# Recognition of a bacterial BRCT domain-containing protein by a minibinder

The target was a bacterial BRCT domain-containing protein, possibly one domain of it.

Target sequence: MRKAYLLVHSETLGSRDQVKAVLNRLPEVLTWRYDLPHSFYILSEADAGTLARRIREESGNKGRFIVTEIASNKYGWLTPESWYLINQKRTKPKS

Starting minibinder: GSGSEDSESGSNDPDLDANGLTDEQRAALARFYALNDAFMVARFAGDKRRARRARIALFRHMRSPEFKALFTAEELAEVVADVRRKVAQ

Backbone model:
């Protein structure tokens, strides 16, 4: 049910701080994290279209960005916390 | 710069916001990714002996209690399966 998304945005959507504030206001966003410029990892139960619409609405109905679900076919060099979030869709081990 | 300036997270779910990885858990994950990188570097270089040593170390680490504790049994099985697919390429 939870999905991990990659959000990549231009400055026309907002600065990192402005986008962070938007994500903090959206109940559809369970958790967000960044370790790259102009991008966020997002946990949500919503589909990409719903998540994108809500982000755009809360950002003033303007700006360029993409929200895409992170597929299993992936590789990269990120912080361990980012990989755990992306792969396990939680921030810590279950007890 | 500290690491906090290069990364940050936040949560609208209280259960998620209250939690994060301990230093020990982060170290176990970091070691897993370092071993994966060592394997890939060796394979790209055509260094079969070094790739074999890295693969052995990687699977030994995946059997360790500190690595297993990061996952449910179902998740661990998938992590191991993913590594097996990578090394078979």
């Amino acid at each position: 049910m939870r999905k991990a998304y990659l959000l990549v945005h231009s400055e026309t959507l907002g600065s990192r701080d402005q986008v962070k504030a938007v994500l903090n206001r959206l109940p559809e966003v369970l958790t967000w994290r960044y370790d790259l410029p102009h991008s966020f990892y997002i946990l949500s139960e919503a589909d990409a279209g719903t998540l994108a619409r809500r982000i755009r609405e809360e950002s003033g109905n303007k700006g360029r960005f993409i929200v895409t679900e992170i597929a299993s076919n992936k590789y990269g060099w990120l912080t361990p916390e980012s990989w755990y979030l992306i792969n396990q869709k939680r921030t810590k081990p279950k007890s | 710069g500290s690491g906090s300036e290069d990364s940050e997270s936040g949560s609208n779910d209280p259960d998620l916001d209250a939690n994060g990885l301990t230093d020990e858990q982060r170290a176990a994950l970091a070691r897993f990714y370092a071993l994966n990188d060592a394997f890939m570097v060796a394979r790209f270089a055509g260094d079969k002996r070094r790739a074999r040593r890295a693969r052995i170390a990687l699977f030994r680490h995946m059997r360790s209690p500190e690595f297993k504790a990061l996952f449910t049994a179902e998740e661990l099985a998938e992590v191991v399966a993913d590594v097996r697919r990578k090394v078979a390429q």

Binding was never measured, and every structure and outcome described here came from computational prediction.

## The binder's strand and loops

Once L16D/F44K was in the sequence, affinity was predicted to be higher. In a binder loop, Leu16 had rested against the target's Arg2, Leu30 and Arg90. Asp16 instead formed a salt bridge with Arg2 and lay against Thr91, while the binder's Ser7 and Ser9 gained hydrogen bonds to the target's Arg33. Position 44, in the binder's first helix, made no lasting contact as either residue. A carboxylate plausibly suited the arginine-lined site better than leucine, although the changes were not tested separately. This variant became the incumbent.

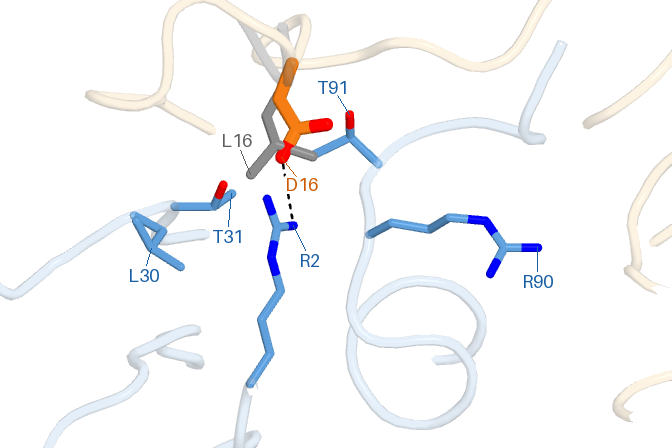
L16D with the target's Arg2, Leu30, Thr31, Arg90 and Thr91, showing the old side chain in gray, the new one in orange and target residues in blue. Each close-up shows one of several predicted models, with close polar atoms joined by dashes; only those that persist from model to model count as bonds in the text.

For D6R/S9I, the predicted outcome was a loss of affinity. The binder's loop residue Asp6 had formed a salt bridge with the target's Arg16, and Ser9, in the binder's strand, had hydrogen-bonded to the target's Arg33. Neither replacement found a steady partner, and the bridge from the binder's Asp16 also disappeared. Removing polar partners from these arginines was the likely cost. The incumbent stayed.

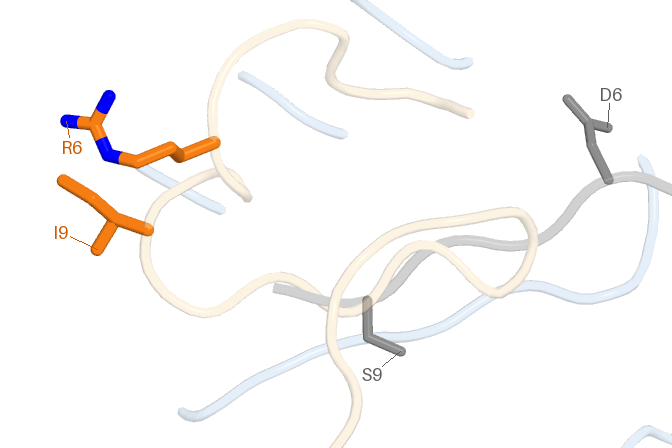
S9I and D6R, with the old binder laid onto the new pose and no target residue near enough to draw.

The modelled interface after G20Y/L70V was plausibly much less stable. Tyr20, in a binder loop, only grazed the target's Thr91, much as glycine had. Leu70, in the third helix, had packed against the target's Tyr84 and made backbone hydrogen bonds to Tyr84 and Arg90. Valine lost the bond to Arg90 and packed against Pro93 instead. Its shorter side chain may have fitted poorly, but Tyr20 could also have contributed. Neither change was kept.

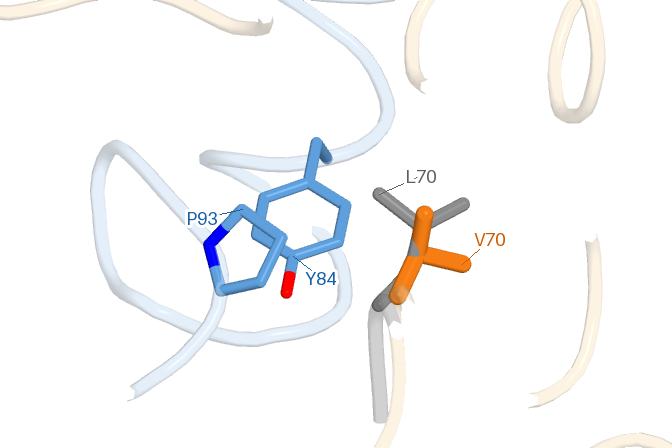
L70V beside the target's Tyr84 and Pro93.

With G20P/L21R in the sequence, predicted affinity was far lower. The binder's Leu21 had lain against the target's Glu81 and Tyr84, whereas arginine hydrogen-bonded to the backbone of Thr91. Pro20 made no steady contact, and the binder's Ser9 hydrogen bond and Asp16 salt bridge were lost. Forfeited hydrophobic packing, a loop constrained by proline, or both could have been responsible. The variant was dropped.

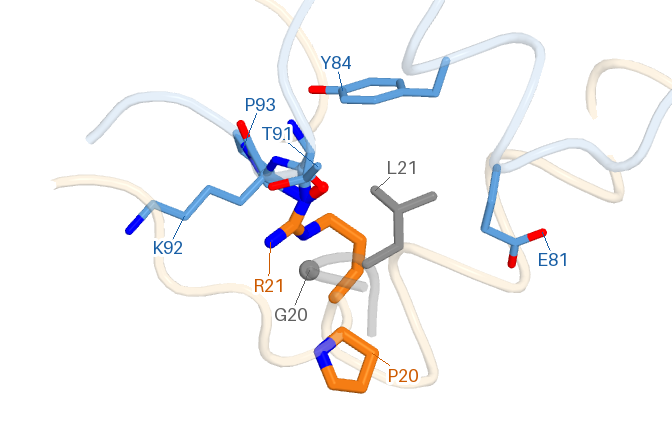
L21R and G20P near the target's Glu81, Tyr84, Thr91, Lys92 and Pro93.

## The first helix and the neighbouring loops

For R26L, the prediction was essentially no change in affinity. Arg26, in the binder's first helix, had touched the target's Pro80 and formed a salt bridge with Glu81. Leucine merely packed against Glu81, while the binder's Leu21 gained contact with the target's Pro93. The bridge therefore seemed dispensable, or was offset by the new packing. The incumbent retained arginine.

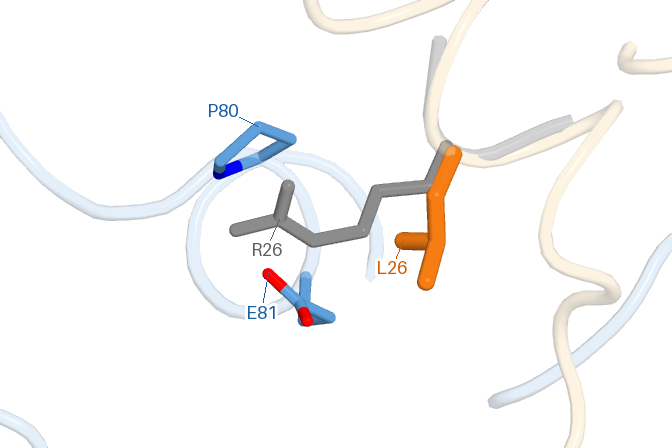
R26L beside the target's Pro80 and Glu81.

The interface after L29R was predicted to be far less stable. Leu29, about a turn further along the same helix, had nestled against the target's Pro80 and Tyr84. With arginine there, no reliable binding arrangement emerged. Those rings offered a largely nonpolar surface, which probably could not compensate for burying a charge. Leucine stayed.

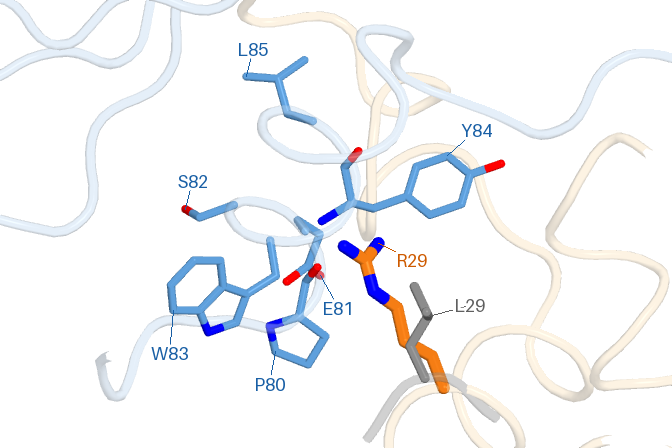
L29R, laid onto the earlier design's pose, with the target's Pro80, Glu81, Ser82, Trp83, Tyr84 and Leu85.

Once S7Y/N12L was introduced, computed affinity was lower. Both positions lay in loops flanking the binder's strand. Tyr7 still touched the target's Asp35 but lacked serine's hydrogen bond to Arg33. Asn12 had hydrogen-bonded to the target's backbone at Leu23, Leu26 and Val29, whereas leucine kept the main-chain pairing with Leu30 and packed against Pro27. Having no amide, it could not satisfy those backbone groups, a likely part of the loss. Both changes were discarded.

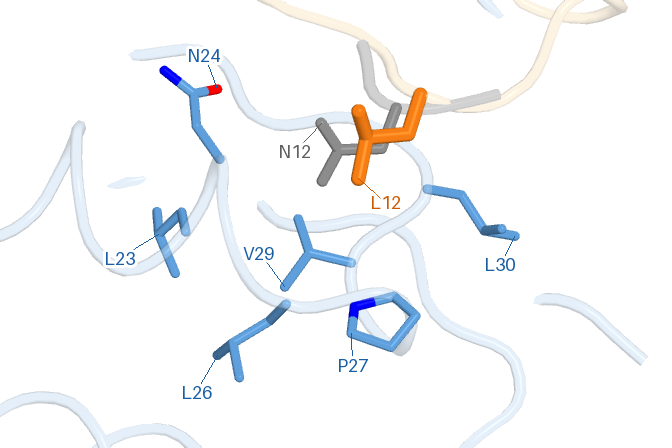
N12L among the target's Leu23, Asn24, Leu26, Pro27, Val29 and Leu30.

For R26K/Y33K, the predicted result was a gain of affinity. Within the binder's first helix, Lys26 preserved arginine's contacts with the target's Pro80 and Glu81. Lys33 exchanged tyrosine's packing on the target's Trp83 for a hydrogen bond to the backbone of Gly76, and the binder's Asp37 gained a hydrogen bond to the target's Tyr75. This polar network seemed the likelier source of the gain, though neither change was isolated. The variant became the incumbent.

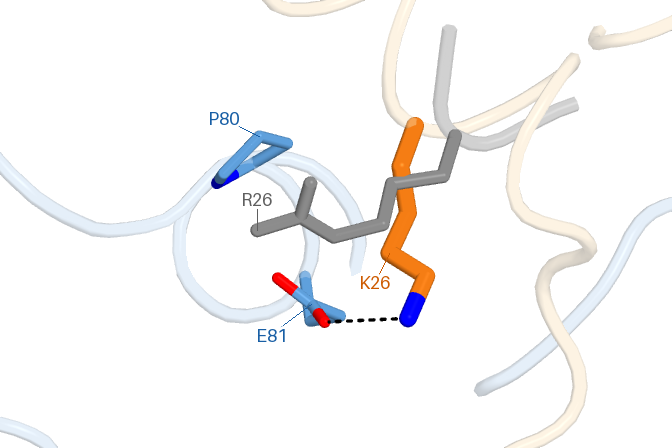
R26K beside the target's Pro80 and Glu81.

The modelled interface after D13S was plausibly more stable. Asp13, in the loop following the binder's strand, had formed a salt bridge with the target's Arg2. Ser13 gave this up and lay against the target's Leu30, paired backbone to backbone. Elsewhere the binder's Leu70 gained a backbone hydrogen bond to the target's Arg90, while its Ser11 and Asp16 lost bonds to Leu30 and Thr91, respectively. With Asp16 already serving Arg2, another carboxylate may have been superfluous. Ser13 was carried forward.

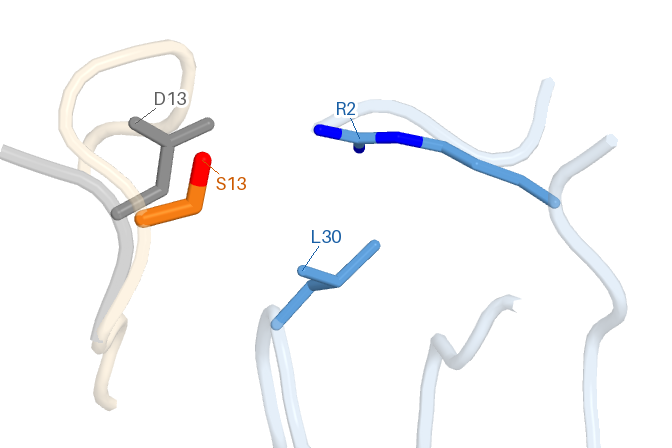
D13S beside the target's Arg2 and Leu30.

## Contacts along the strand and helices

With N12Q/E75D in place, affinity was predicted to be much lower. Gln12 kept asparagine's backbone partners on the target and added Asn24. Asp75, in the binder's fourth helix, kept glutamate's salt bridge with the target's Arg90. However, the binder shifted, and its Leu70 lost the backbone bond to Arg90. Lengthening one side chain and shortening the other may have preserved local contacts at the expense of the overall fit. The incumbent stood.

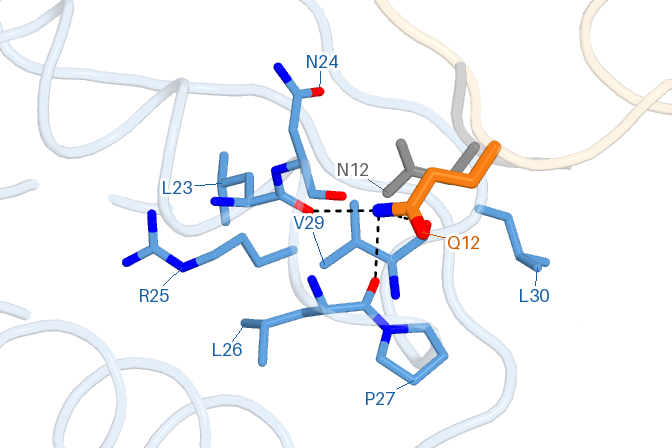
N12Q with the target's Leu23, Asn24, Arg25, Leu26, Pro27, Val29 and Leu30.

For G10A/E75S, the predicted outcome was a large loss of affinity. Gly10, in the binder's strand, had paired with the backbone of the target's Trp32, and Glu75 had formed the bridge to the target's Arg90. The variant could not be placed on the target with confidence. A methyl group might have crowded the paired strands, and serine could not supply the charge, so either change was suspect. Neither was retained.

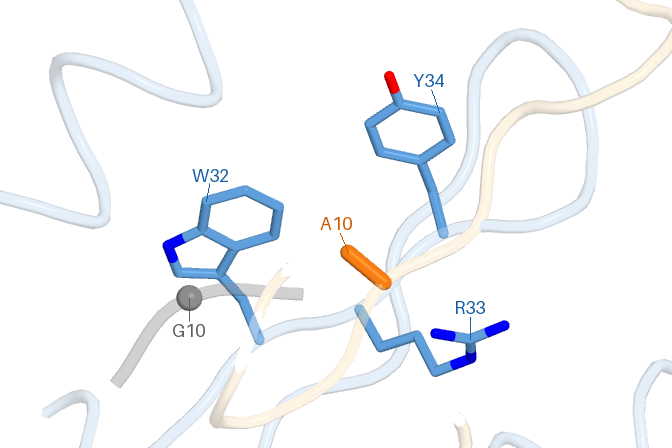
G10A, laid onto the earlier design's pose, with the target's Trp32, Arg33 and Tyr34.

The predicted interface after L21A/D37E was far less stable, and no dependable complex was obtained. Alanine removed most of the binder side chain that had covered the target's Glu81 and Tyr84. Glutamate lengthened the one in the first helix that had hydrogen-bonded to the target's Tyr75 and Trp77. Lost packing and a misplaced carboxylate were both possible causes. The variant was set aside.

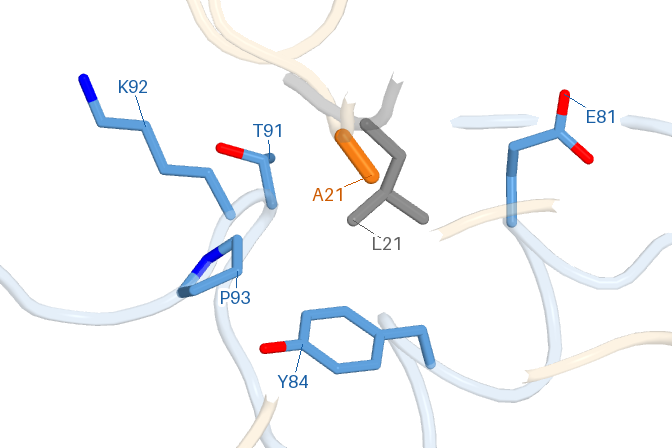
L21A, laid onto the earlier design's pose, with the target's Glu81, Tyr84, Thr91, Lys92 and Pro93.

Once D37Y was in the sequence, expected affinity was lower. The binder's Tyr37 still packed against the target's Trp77, as Lys33 now did too, but aspartate's hydrogen bonds to Tyr75 and Trp77 were gone. This single change suggested that these aromatic target residues were better served by a short hydrogen-bond acceptor than by another ring. Aspartate stayed.

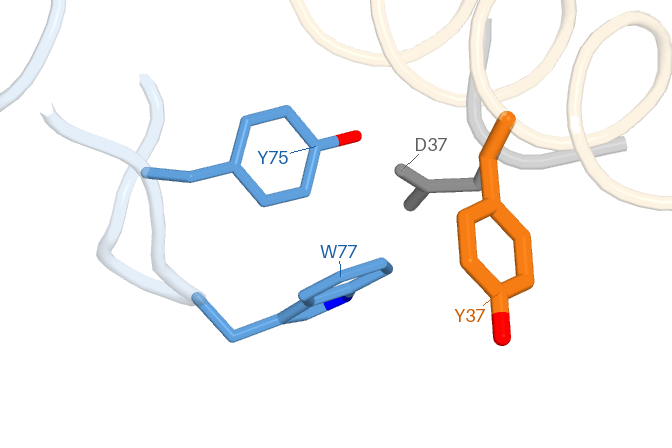
D37Y beside the target's Tyr75 and Trp77.

For L70N, the prediction was a steep loss of affinity, with no trustworthy placement of the binder. Leucine's hydrogen bonds to the target's Tyr84 and Arg90 had come from its backbone, which asparagine shared. The side chain thus appeared important in itself, perhaps by packing against Tyr84 or by holding the binder's third helix in position. The incumbent was unchanged.

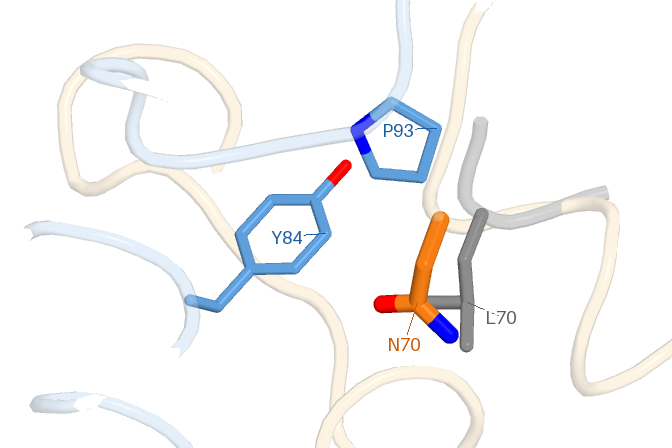
L70N, laid onto the earlier design's pose, with the target's Tyr84 and Pro93.

The modelled interface after S11N/K86I was plausibly less stable. Ser11, in the binder's strand, had hydrogen-bonded to the target's Thr31, whereas asparagine only brushed Leu30 and Thr31. In the fourth helix, Ile86 lost lysine's marginal contact with the target's Tyr75. The missing hydroxyl was the more evident explanation, though it was not tested alone. Both changes were dropped.

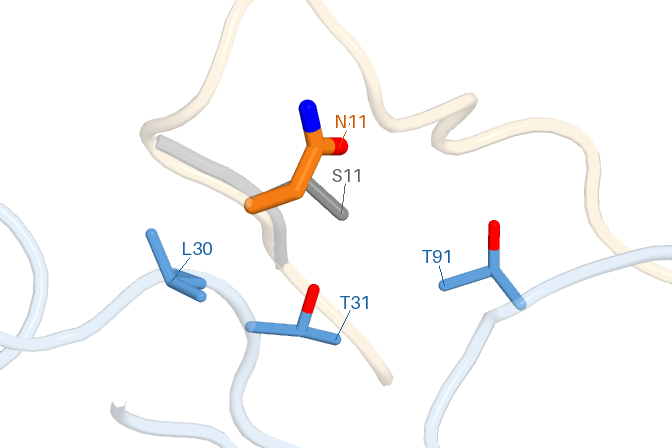
S11N near the target's Leu30, Thr31 and Thr91.

With G10V/L21F in the sequence, predicted affinity fell sharply, and the binder found no convincing position. Valine added a branched side chain where the binder paired with the target's Trp32, and phenylalanine enlarged the residue facing the target's Glu81 and Tyr84. Crowding at either site was plausible. As with alanine at position 10, the accompanying change prevented a firm attribution. The incumbent remained.

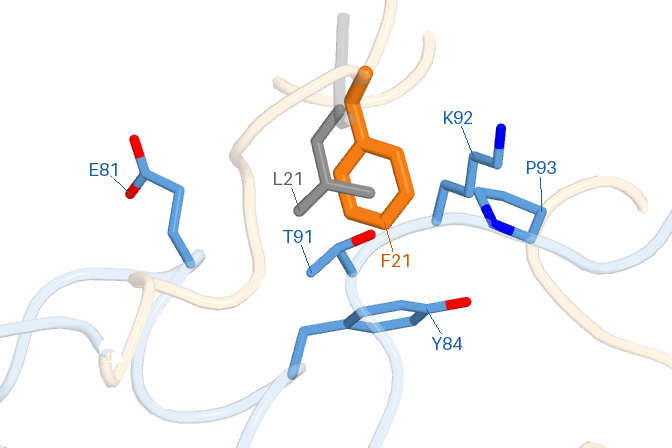
L21F, laid onto the earlier design's pose, with the target's Glu81, Tyr84, Thr91, Lys92 and Pro93.

For S13N/L70F, the computed outcome was a large loss of affinity. Asn13 kept serine's contacts with the target's Leu30, and Phe70 kept leucine's while also reaching the target's Pro93. The binder's Gln25 lost contact with Pro93, and its Asp17 gained contact with the target's Lys92. These modest differences did not explain so large an effect. The variant was not adopted.

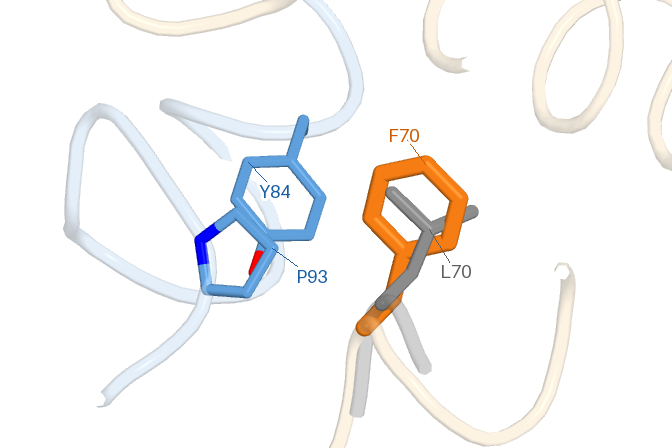
L70F beside the target's Tyr84 and Pro93.

The interface after K33A/D37L was predicted to be less stable. The binder's Ala33 could not replace lysine's hydrogen bond to the target's Gly76 backbone. Leu37 packed against the target's Trp77 but bonded to neither it nor Tyr75. Like D37Y, the pair suggested that packing alone was insufficient at this patch. Both polar residues stayed.

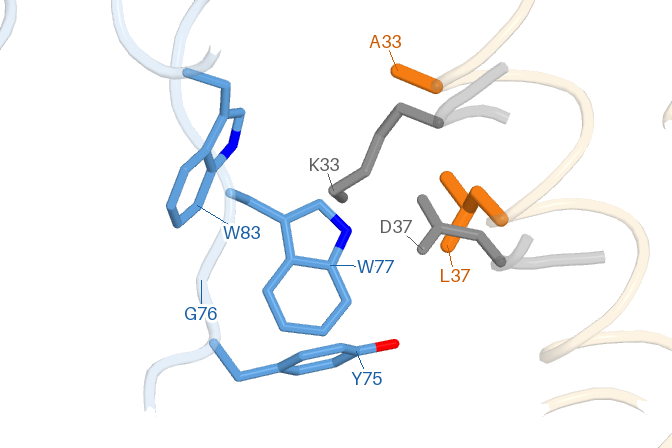
D37L and K33A with the target's Tyr75, Gly76, Trp77 and Trp83.

Once D6W was introduced, affinity was predicted to be far lower. The binder's Asp6 had formed a salt bridge with the target's Arg16, whereas tryptophan only skimmed Asp35. The binder's Asp16 also lost its packing on the target's Thr91, and Leu70 its backbone bond to Arg90. Both replacements tried at position 6 pointed to the value of its negative charge, though that alone did not explain why this variant fared worse than D6R/S9I. The incumbent was kept.

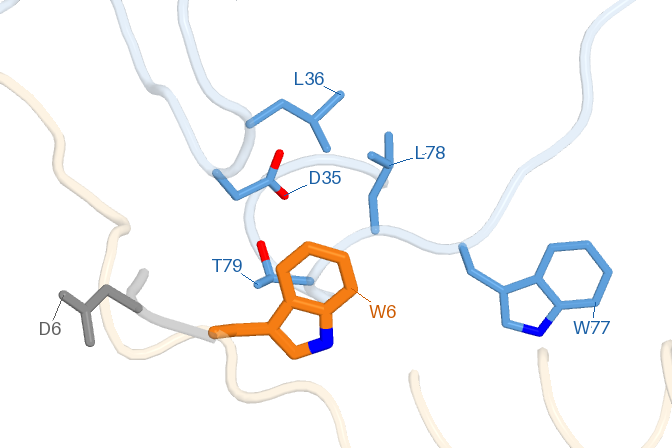
D6W, with the old binder laid onto the new pose, and the target's Asp35, Leu36, Trp77, Leu78 and Thr79.

## The whole interface

The best design carried D13S/L16D/R26K/Y33K/F44K. It was predicted to bind far better than the starting design, with a confidently modelled interface.

Final sequence: GSGSEDSESGSNSPDDDANGLTDEQKAALARFKALNDAFMVARKAGDKRRARRARIALFRHMRSPEFKALFTAEELAEVVADVRRKVAQ

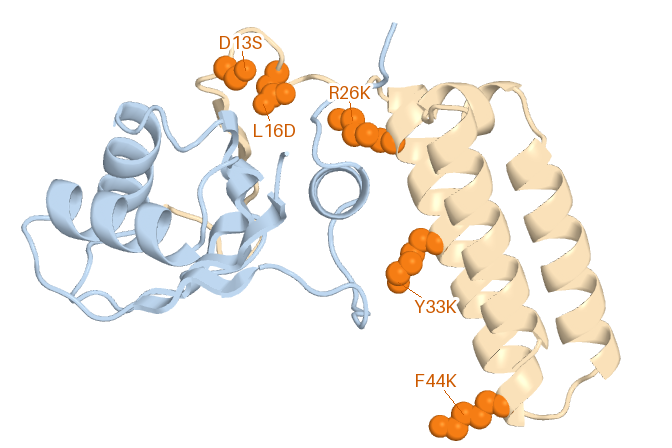
The final complex, with the target in pale blue, the binder in pale orange and side chains that differ from the start as orange spheres.

Along the target's strand from Leu30 to Tyr34, the predictions favored backbone pairing supported by small or polar binder residues: Gly10, serines at 7, 9, 11 and 13, and Asn12 reaching the adjacent target backbone. Acidic binder residues met the surrounding positive charges, with Asp6 at Arg16, Asp16 at Arg2 and Glu75 at Arg90. The binder's Glu8 bridged to the target's Lys20 but was never varied.

Around the target's Tyr84, the predictions favored leucine at binder positions 21, 29 and 70, while position 26 tolerated leucine as well as a basic residue. At the target's Tyr75, Gly76 and Trp77, they favored hydrogen bonding from the binder's Lys33 and Asp37.

The clearest things to avoid, each shown by a single change, were arginine at binder position 29, asparagine at 70 and bulky aromatics in place of Asp6 or Asp37. Paired changes also cautioned against replacing Gly10, Gly20 or Leu21, or altering side-chain length at 12 and 75. Overall, the predictions favored side chains of the right reach and polarity over added bulk.